Interviewer: The target is a DUF3194 domain-containing protein from Thermoprotei, with this sequence: MKKKYVINLGINLNSLTETFLEELVIKVNEFIRRSIVSKINLGRDLEVNTSITVELSNSLTCDVLVELISSKPIPIEYEVIIDNIIDDAFKLLEDMLLEVSSNDSGSKH

The binder is a 115-residue nanobody, numbered sequentially rather than by an antibody scheme, and it starts as: EVQLVESGGGLVQAGESLRLSCAASGSPLPVLLWGWYRQPPGKQREGVAAINIFDKIDYAESVKGRFAISKANAKNTVYLQMNSLRPEDTAVYYCKVTVGRTDYWGQGTQVTVSS

Predicted complex (target, then binder):
């Protein structure tokens, strides 16, 4: 399953470093993989491949690919579960971007 | 709905240590911000320590060098190590977690430091 999200939060994109974007990818990937393990029975025959690409140009985009590979038929409900996990990953991405924006003002302990 | 379980409070003598724990459950997303707050007797609640999802840490000036915040993501738990305790650290300690745009508060745990 492949989904694309274009981030439109009104935040300053020029303040985003390559190192920070890499950290976002790591956090999103960790969330997706842990969510799959908690909601899907992987067993011995089900492989999961994830690919997350964040690109910064005139806008910030996030592409997520999740592949399930099995020698046996994959339950149809797993597609719905994966779709919801990816939607939640985009929500997490937004929340992390907003958290960094608010913390740049630097006034709270 | 997110639920918080706080533990580790108690009565200790000045100079001793305590470790507080706060475990979060029922969250569909990772915790963005963990916070420890305290309310001394007859005073307003005040911030003590915070750690966010990027491991940025903030401390109140009165606890710097004595208290240490840490988290275990696998357990969805935050800790507050409180060393060199003083009678003025006596308070009810509260865990706060931020998930999405919502803050959740623990019920609090009493810490009492006798001289």
């Amino acid at each position: 399953m492949k989904k694309k999200y274009v981030i439109n939060l009104g935040i300053n994109l020029n303040s985003l470093t390559e190192t920070f974007l890499e950290e976002l990818v790591i956090k999103v990937n960790e969330f997706i993989r842990r969510s799959i393990v908690s909601k899907i029975n992987l067993g011995r025959d089900l492989e999961v491949n994830t690919s997350i690409t964040v690109e910064l140009s005139n806008s910030l985009t996030c592409d997520v690919l999740v592949e399930l590979i099995s020698s046996k038929p994959i339950p149809i409900e797993y597609e719905v579960i994966i779709d919801n996990i990816i939607d939640d990953a985009f929500k997490l991405l937004e929340d992390m971007l907003l958290e960094v924006s608010s913390n740049d003002s630097g006034s709270k302990h | 709905e997110v639920q918080l379980v706080e533990s580790g409070g108690g009565l200790v003598q000045a100079g001793e240590s305590l470790r507080l724990s706060c475990a979060a459950s029922g969250s569909p997303l990772p915790v963005l911000l963990w916070g420890w707050y305290r309310q001394p007797p007859g005073k307003q609640r005040e911030g003590v320590a915070a750690i966010n999802i990027f491991d940025k840490i903030d401390y109140a000036e009165s606890v710097k060098g004595r208290f240490a915040i840490s988290k275990a993501n696998a357990k969805n738990t935050v800790y507050l190590q409180m060393n060199s305790l003083r009678p003025e650290d006596t308070a009810v300690y509260y865990c706060k977690v931020t998930v999405g745009r919502t803050d959740y508060w623990g019920q609090g745990t009493q810490v009492t430091v006798s001289s």

How does it sit?

Designer: Its CDR1 and CDR2 loops lie against the target's helices. In CDR1, Leu29 rests on target Phe31 and Asp88, Pro30 on target Phe31 and Leu92, and Leu32 on target Asp95. In CDR2, Ile53 lies against target Lys27 and Met96, with a backbone hydrogen bond to that lysine, while Phe54 meets target Phe20, Glu23, Leu24, Met96 and Val100. All structures and outcomes here are computed, with a predicted interface score standing in for an assay. Each candidate is compared with the template, the best design so far.

Interviewer: What does p.Leu33Phe do in CDR1?

Designer: It scores above the starting design and becomes the template. The leucine only grazes target Glu99, whereas the phenylalanine lies against His109 at the target's C-terminus, and binder Lys96 gains a hydrogen bond to that histidine. The larger ring may give this loop residue a surface to settle on.

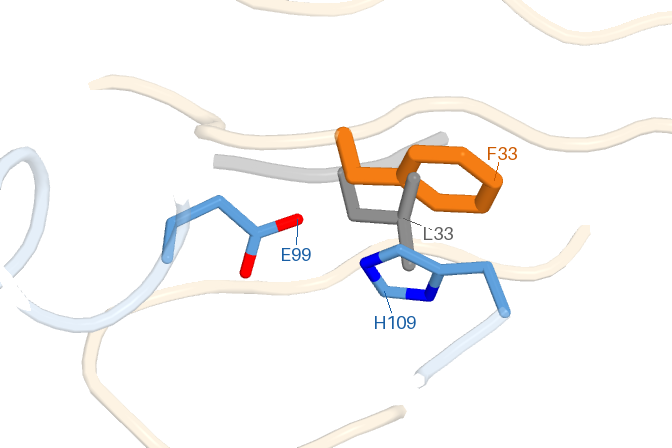
Binder p.Leu33Phe is shown with target Glu99 and His109, with the old side chain gray, the new one orange and target residues blue. Here and below, any dashes link polar atoms that lie close in one sampled model; the text counts only contacts that most of the models share.

Interviewer: And p.Thr98Leu, in CDR3?

Designer: That candidate is inferior by the score. Threonine brushes target Lys108 and His109, and leucine brushes Glu99 and His109, so the added hydrophobic bulk finds little to bury itself against. Binder Lys96 also loses its bond to His109.

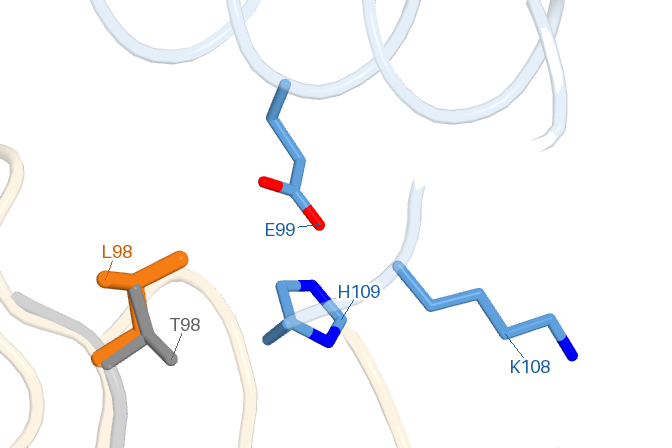
Binder p.Thr98Leu is shown near target Glu99, Lys108 and His109.

Interviewer: What about p.Pro28Glu, p.Leu29Arg and p.Leu33Phe's reversal, p.Phe33Leu, together in CDR1?

Designer: The combination is predicted to weaken binding. Glu28 forms a salt bridge with target Lys39, where proline only skimmed Phe31. Arg29 keeps target Phe31 but trades packing on Asp88 for a salt bridge with Asp95. Leu33 gives up target His109, and binder Lys96's bond to it goes too. The new charge pairs apparently fail to offset the losses, though no single substitution can be blamed.

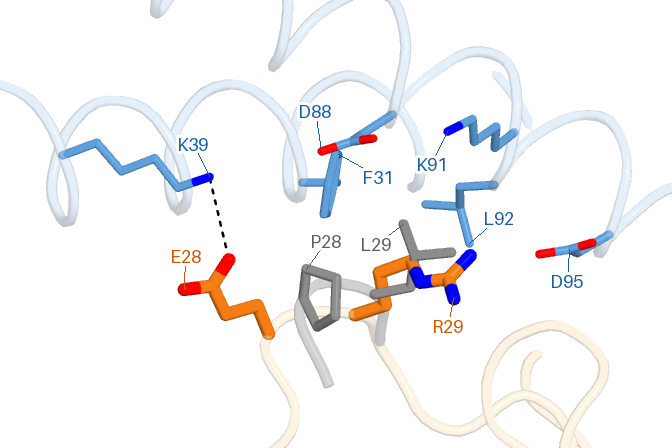
Binder p.Leu29Arg and p.Pro28Glu appear with target Phe31, Lys39, Asp88, Lys91, Leu92 and Asp95.

Interviewer: How does p.Gly100Ala fare in CDR3?

Designer: It scores about level with the template, which stays. Alanine, like glycine, makes only glancing contact with target Asp95. The bond from binder Lys96 to target His109 disappears here too, suggesting that it matters little on its own.

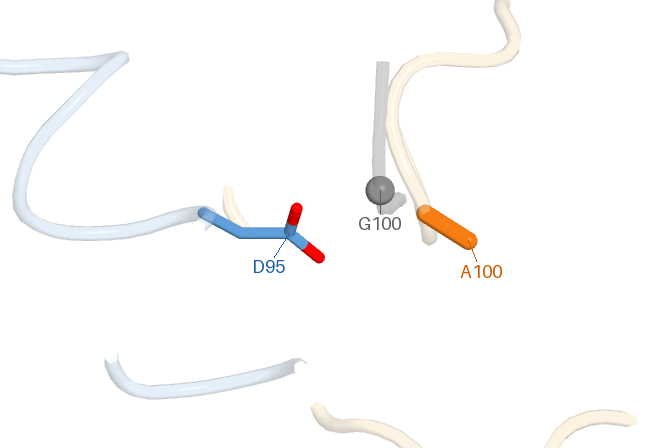
Binder p.Gly100Ala sits beside target Asp95.

Interviewer: Back in CDR1, what comes of p.Leu32Ile?

Designer: It scores far above the template and replaces it. In the outgoing template, leucine lies against target Asp95 and Met96; isoleucine lies against Asp95 and Glu99. Binder Asn52 now touches and hydrogen-bonds to Glu99, and binder Phe54 reaches it too, although binder Lys96 loses its bond to His109. Isoleucine is the same size as leucine but branches nearer the backbone, which may let both loops close around that glutamate.

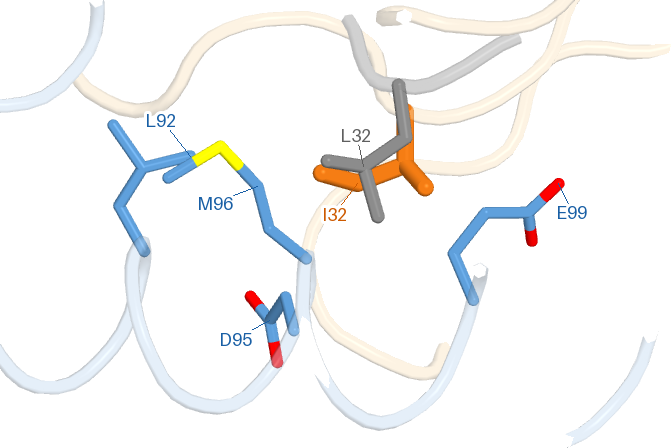
Binder p.Leu32Ile is drawn with target Leu92, Asp95, Met96 and Glu99.

Interviewer: What does p.Pro28Glu do alone?

Designer: The score is essentially unchanged, so it is not carried forward. Proline's faint contacts with target Phe31 and Asp88 give way to a salt bridge with Lys39. A charge pair at the rim competes with water, which could explain the small return.

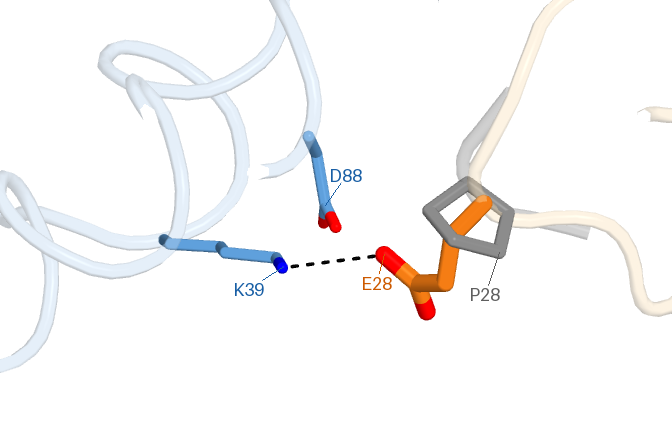
Binder p.Pro28Glu is shown with target Lys39 and Asp88.

Interviewer: Suppose p.Ile32Thr, p.Phe33Leu and p.Phe54Ile come together.

Designer: That candidate is far inferior by the score. The model cannot place it reliably, so its contacts are unknown. In the template, Ile32 covers target Asp95 and Glu99, Phe33 meets His109, and Phe54 fills the patch around Phe20 and Met96. Shrinking all three plausibly removes too much packing, but their shares cannot be separated.

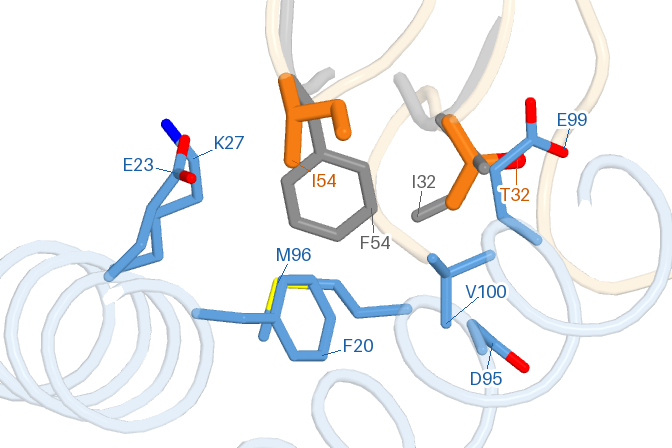
Binder p.Phe54Ile and p.Ile32Thr are laid onto the earlier design's pose, with target Phe20, Glu23, Lys27, Asp95, Met96, Glu99 and Val100.

Interviewer: And p.Ile53Leu, in CDR2?

Designer: It is predicted to weaken binding sharply. Leucine still rests on target Lys27 and Met96, and binder Phe54 adds target Val100, but the backbone hydrogen bond to Lys27 is gone. Moving the branch point may shift the loop.

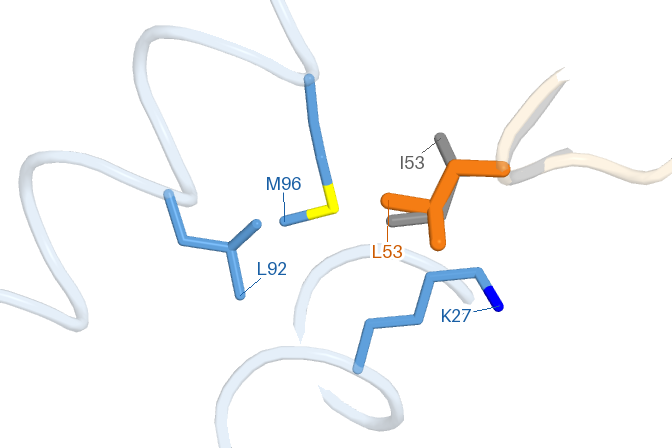
Binder p.Ile53Leu appears among target Lys27, Leu92 and Met96.

Interviewer: What happens with p.Gly100Val?

Designer: It scores below the template. Valine makes a backbone hydrogen bond to target Asp95, which glycine hardly touches, so the contacts do not explain the drop. Since alanine is tolerated, the branched side chain may strain CDR3.

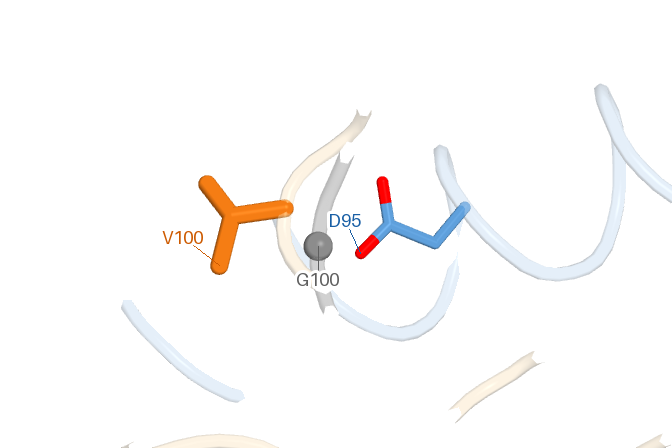
Binder p.Gly100Val is drawn next to target Asp95.

Interviewer: How about p.Leu29Tyr?

Designer: By the score, it is inferior. Tyrosine keeps target Phe31, swaps Asp88 for Leu92, and hydrogen-bonds to Asp95 and the backbone of Lys91 and Leu92. However, binder Arg101, which lies on target Leu98 in the template, loses that contact. Accommodating the longer side chain may disturb the fit elsewhere.

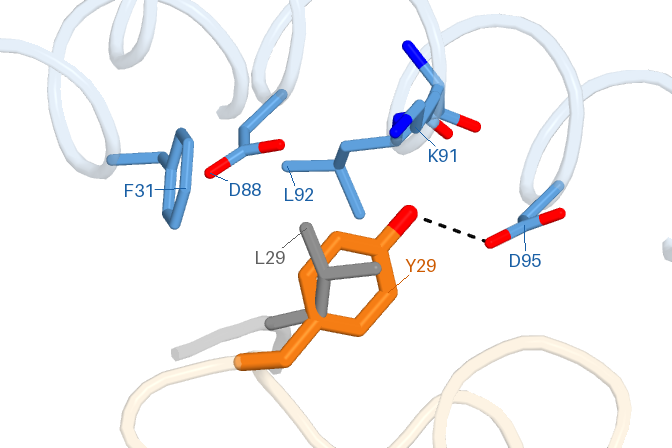
Binder p.Leu29Tyr is shown with target Phe31, Asp88, Lys91, Leu92 and Asp95.

Interviewer: Where does p.Phe54Trp land?

Designer: Below the template. Tryptophan keeps phenylalanine's partners, target Phe20, Glu23, Leu24, Lys27, Met96 and Glu99, and adds Val100 and a hydrogen bond to the Met96 backbone. But binder Ile53 stops packing against target Lys27, and binder Arg101 leaves target Leu98. The larger ring seems to gain its contacts at the expense of others.

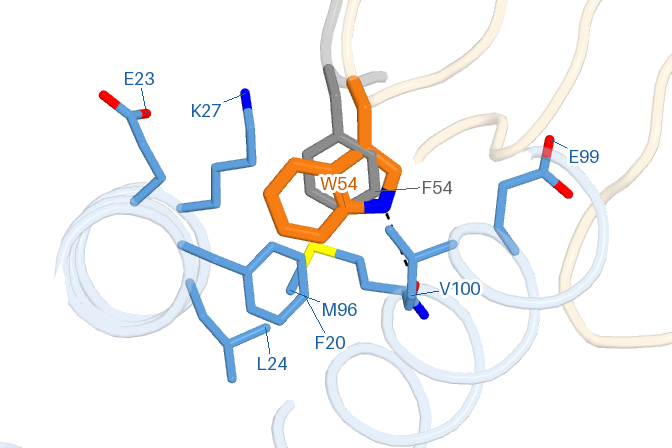
Binder p.Phe54Trp is surrounded by target Phe20, Glu23, Leu24, Lys27, Met96, Glu99 and Val100.

Interviewer: What is the result of p.Ile53Met?

Designer: It scores far below the template. Methionine retains target Lys27 and Met96 along with the backbone hydrogen bond, so losing that bond cannot explain both results at this position. As with leucine, binder Phe54 picks up target Val100. My inference is that isoleucine's branching beside the backbone holds CDR2 in a shape neither replacement preserves.

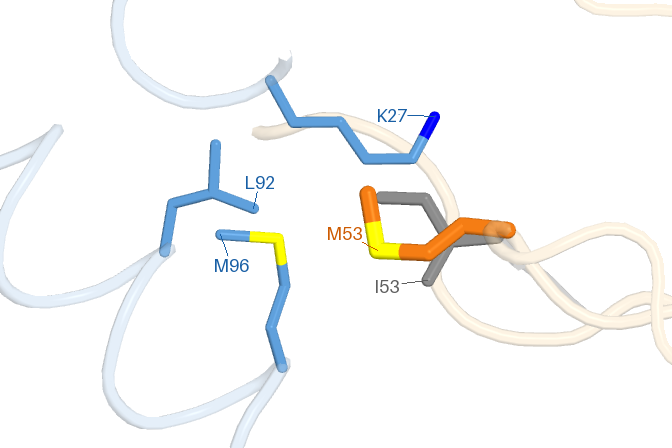
Binder p.Ile53Met is drawn with target Lys27, Leu92 and Met96.

Interviewer: And p.Ile32Tyr?

Designer: Predicted binding is much weaker. No trustworthy placement emerges, so I cannot describe new contacts. A tyrosine ring is probably too large for the space isoleucine occupies against target Asp95 and Glu99.

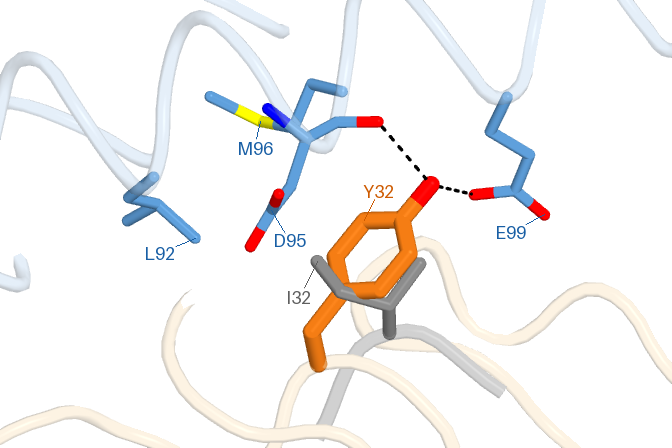
Binder p.Ile32Tyr is shown with target Leu92, Asp95, Met96 and Glu99.

Interviewer: What does p.Phe54Leu give?

Designer: A candidate far inferior by the score. Leucine keeps target Phe20 but loses Glu23, Leu24, Lys27, Met96 and Glu99. Being hydrophobic is apparently not enough. Taken with tryptophan, this suggests the site needs a flat ring of about phenylalanine's size to span the helices.

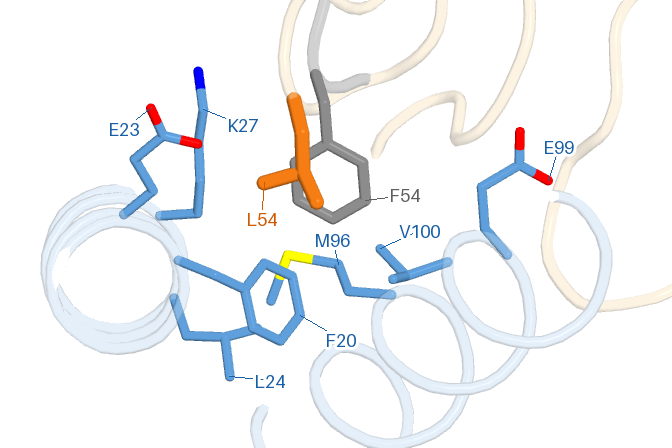
Binder p.Phe54Leu appears with target Phe20, Glu23, Leu24, Lys27, Met96, Glu99 and Val100.

Interviewer: How does p.Leu29Ser compare?

Designer: It is predicted to weaken binding. Leucine lies against target Phe31 and Asp88, while the short, polar serine holds no consistent contact. Binder Phe54 also slips off target Glu99. With tyrosine scoring lower too, a medium-sized hydrophobic side chain seems to suit this spot.

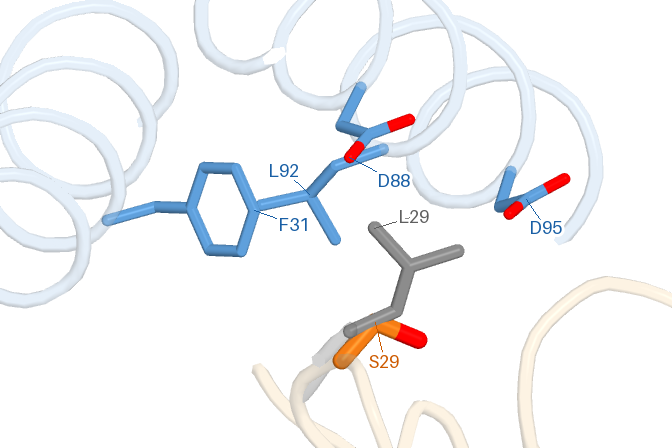
Binder p.Leu29Ser is drawn near target Phe31, Asp88, Leu92 and Asp95.

Interviewer: Take p.Pro28Ile, p.Ile32Leu and p.Phe33Asn together.

Designer: They score far below the template. Ile28, like proline, only skims the target, here at Phe31 and Lys39. Asn33 trades packing on target His109 for a hydrogen bond to Glu99. Leu32 keeps target Asp95 but loses Glu99, and binder Asn52 and Phe54 stop packing there too, with Phe54 gaining target Val100. Binder Arg101 loses a salt bridge to target Glu94. This resembles an undoing of the Ile32 gain, though the other substitutions may contribute.

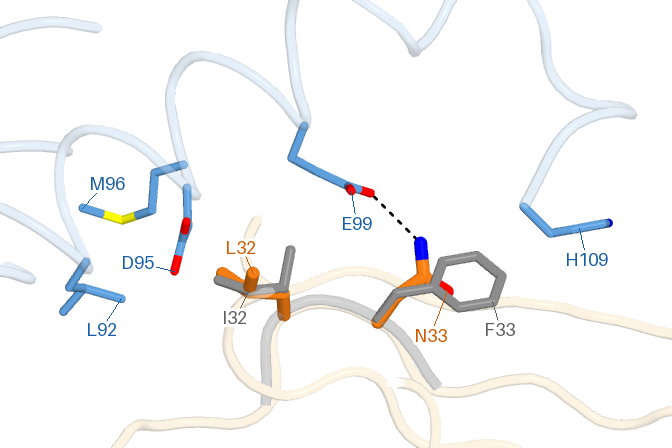
Binder p.Ile32Leu and p.Phe33Asn are shown with target Leu92, Asp95, Met96, Glu99 and His109.

Interviewer: What about p.Pro28Glu with p.Thr98Arg and p.Gly100Ser?

Designer: This candidate is superior by the score, and all three pass into the template. Glu28 again pairs with target Lys39. Arg98 and Ser100 only brush target His109 and Asp95 respectively, like the residues they replace. Because p.Pro28Glu alone is neutral, the CDR3 substitutions or the combination presumably matter, but the contacts do not show how.

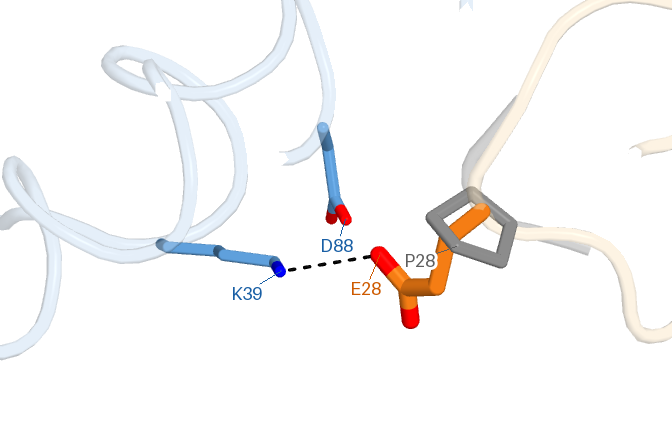
Binder p.Pro28Glu is drawn with target Lys39 and Asp88.

Interviewer: What follows from p.Lys56Arg in CDR2?

Designer: It scores about the same, and the template keeps lysine. Lysine rests on target Asn103, while arginine scarcely reaches it, and binder Tyr37 gains contact with target His109. The charge is preserved, and the small loss and gain may cancel.

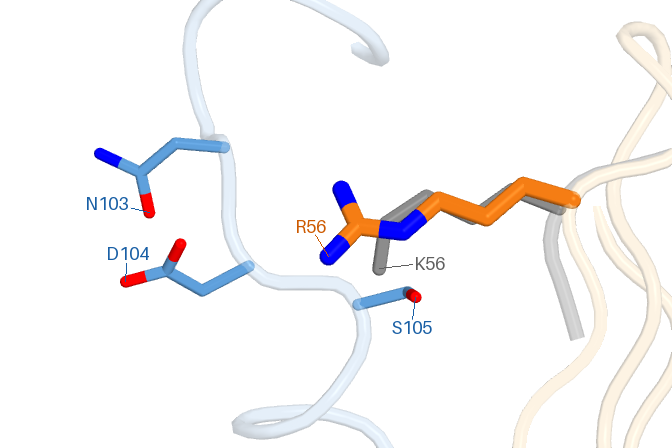
Binder p.Lys56Arg appears beside target Asn103, Asp104 and Ser105.

Interviewer: And p.Arg98Phe?

Designer: It is inferior by the score and is not kept. Phenylalanine packs against target His109, which arginine only grazes, but binder Arg101 comes away from target Leu98. Leucine also scores below its template here, so this position may prefer a polar side chain.

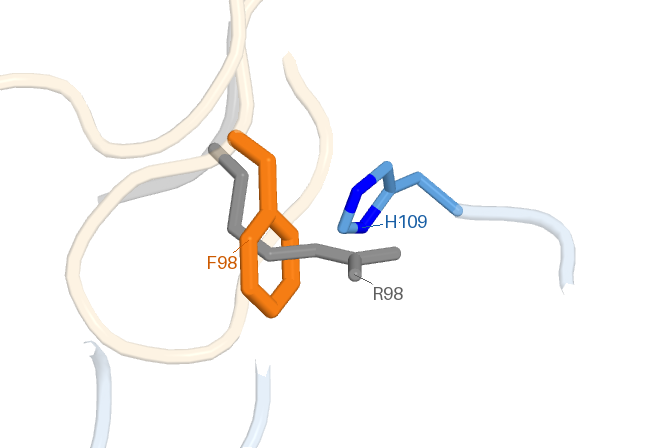
Binder p.Arg98Phe is shown next to target His109.

Interviewer: Which design comes out best overall?

Designer: The one carrying p.Pro28Glu, p.Leu32Ile, p.Leu33Phe, p.Thr98Arg and p.Gly100Ser. It scores far above the start, and its interface is predicted with confidence. Its sequence is: EVQLVESGGGLVQAGESLRLSCAASGSELPVIFWGWYRQPPGKQREGVAAINIFDKIDYAESVKGRFAISKANAKNTVYLQMNSLRPEDTAVYYCKVRVSRTDYWGQGTQVTVSS

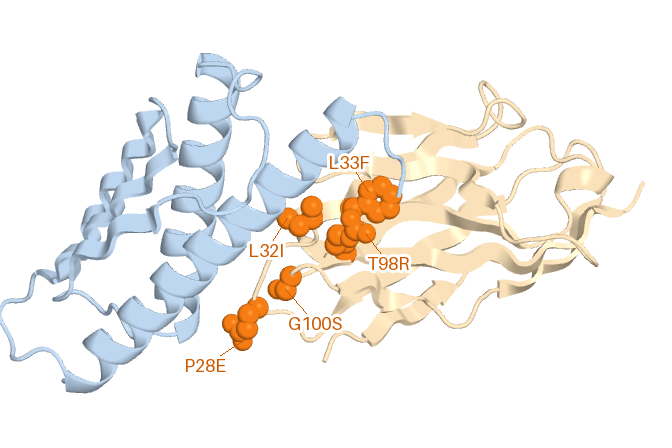
The whole final complex shows the target in pale blue and the binder in pale orange, with side chains that differ from the start as orange spheres.

Interviewer: So what does this target want from a binder?

Designer: The predictions favor a close fit of shape against its helices. In CDR2, that means phenylalanine at 54, spanning target Phe20, Leu24, Met96 and their charged neighbours, and isoleucine at 53 against target Lys27 and Met96. In CDR1, they favor isoleucine at 32 over target Asp95 and Glu99, an arrangement in which binder Asn52 hydrogen-bonds to Glu99. Binder Leu29 and Pro30 cover target Phe31, and phenylalanine is preferred to leucine at 33.

Around that core, binder Arg101 pairs with target Glu94 and Asp95 and rests on Leu98, binder Glu28 pairs with target Lys39, and binder Lys56 meets target Asn103. The predictions lean toward a polar residue at binder position 98 and a small one at 100.

They disfavor leucine or methionine at 53, a larger ring or leucine at 54, tyrosine at 32, and tyrosine or serine at 29. An added hydrogen bond or salt bridge is no guarantee of stronger predicted binding, especially when existing packing is lost with it.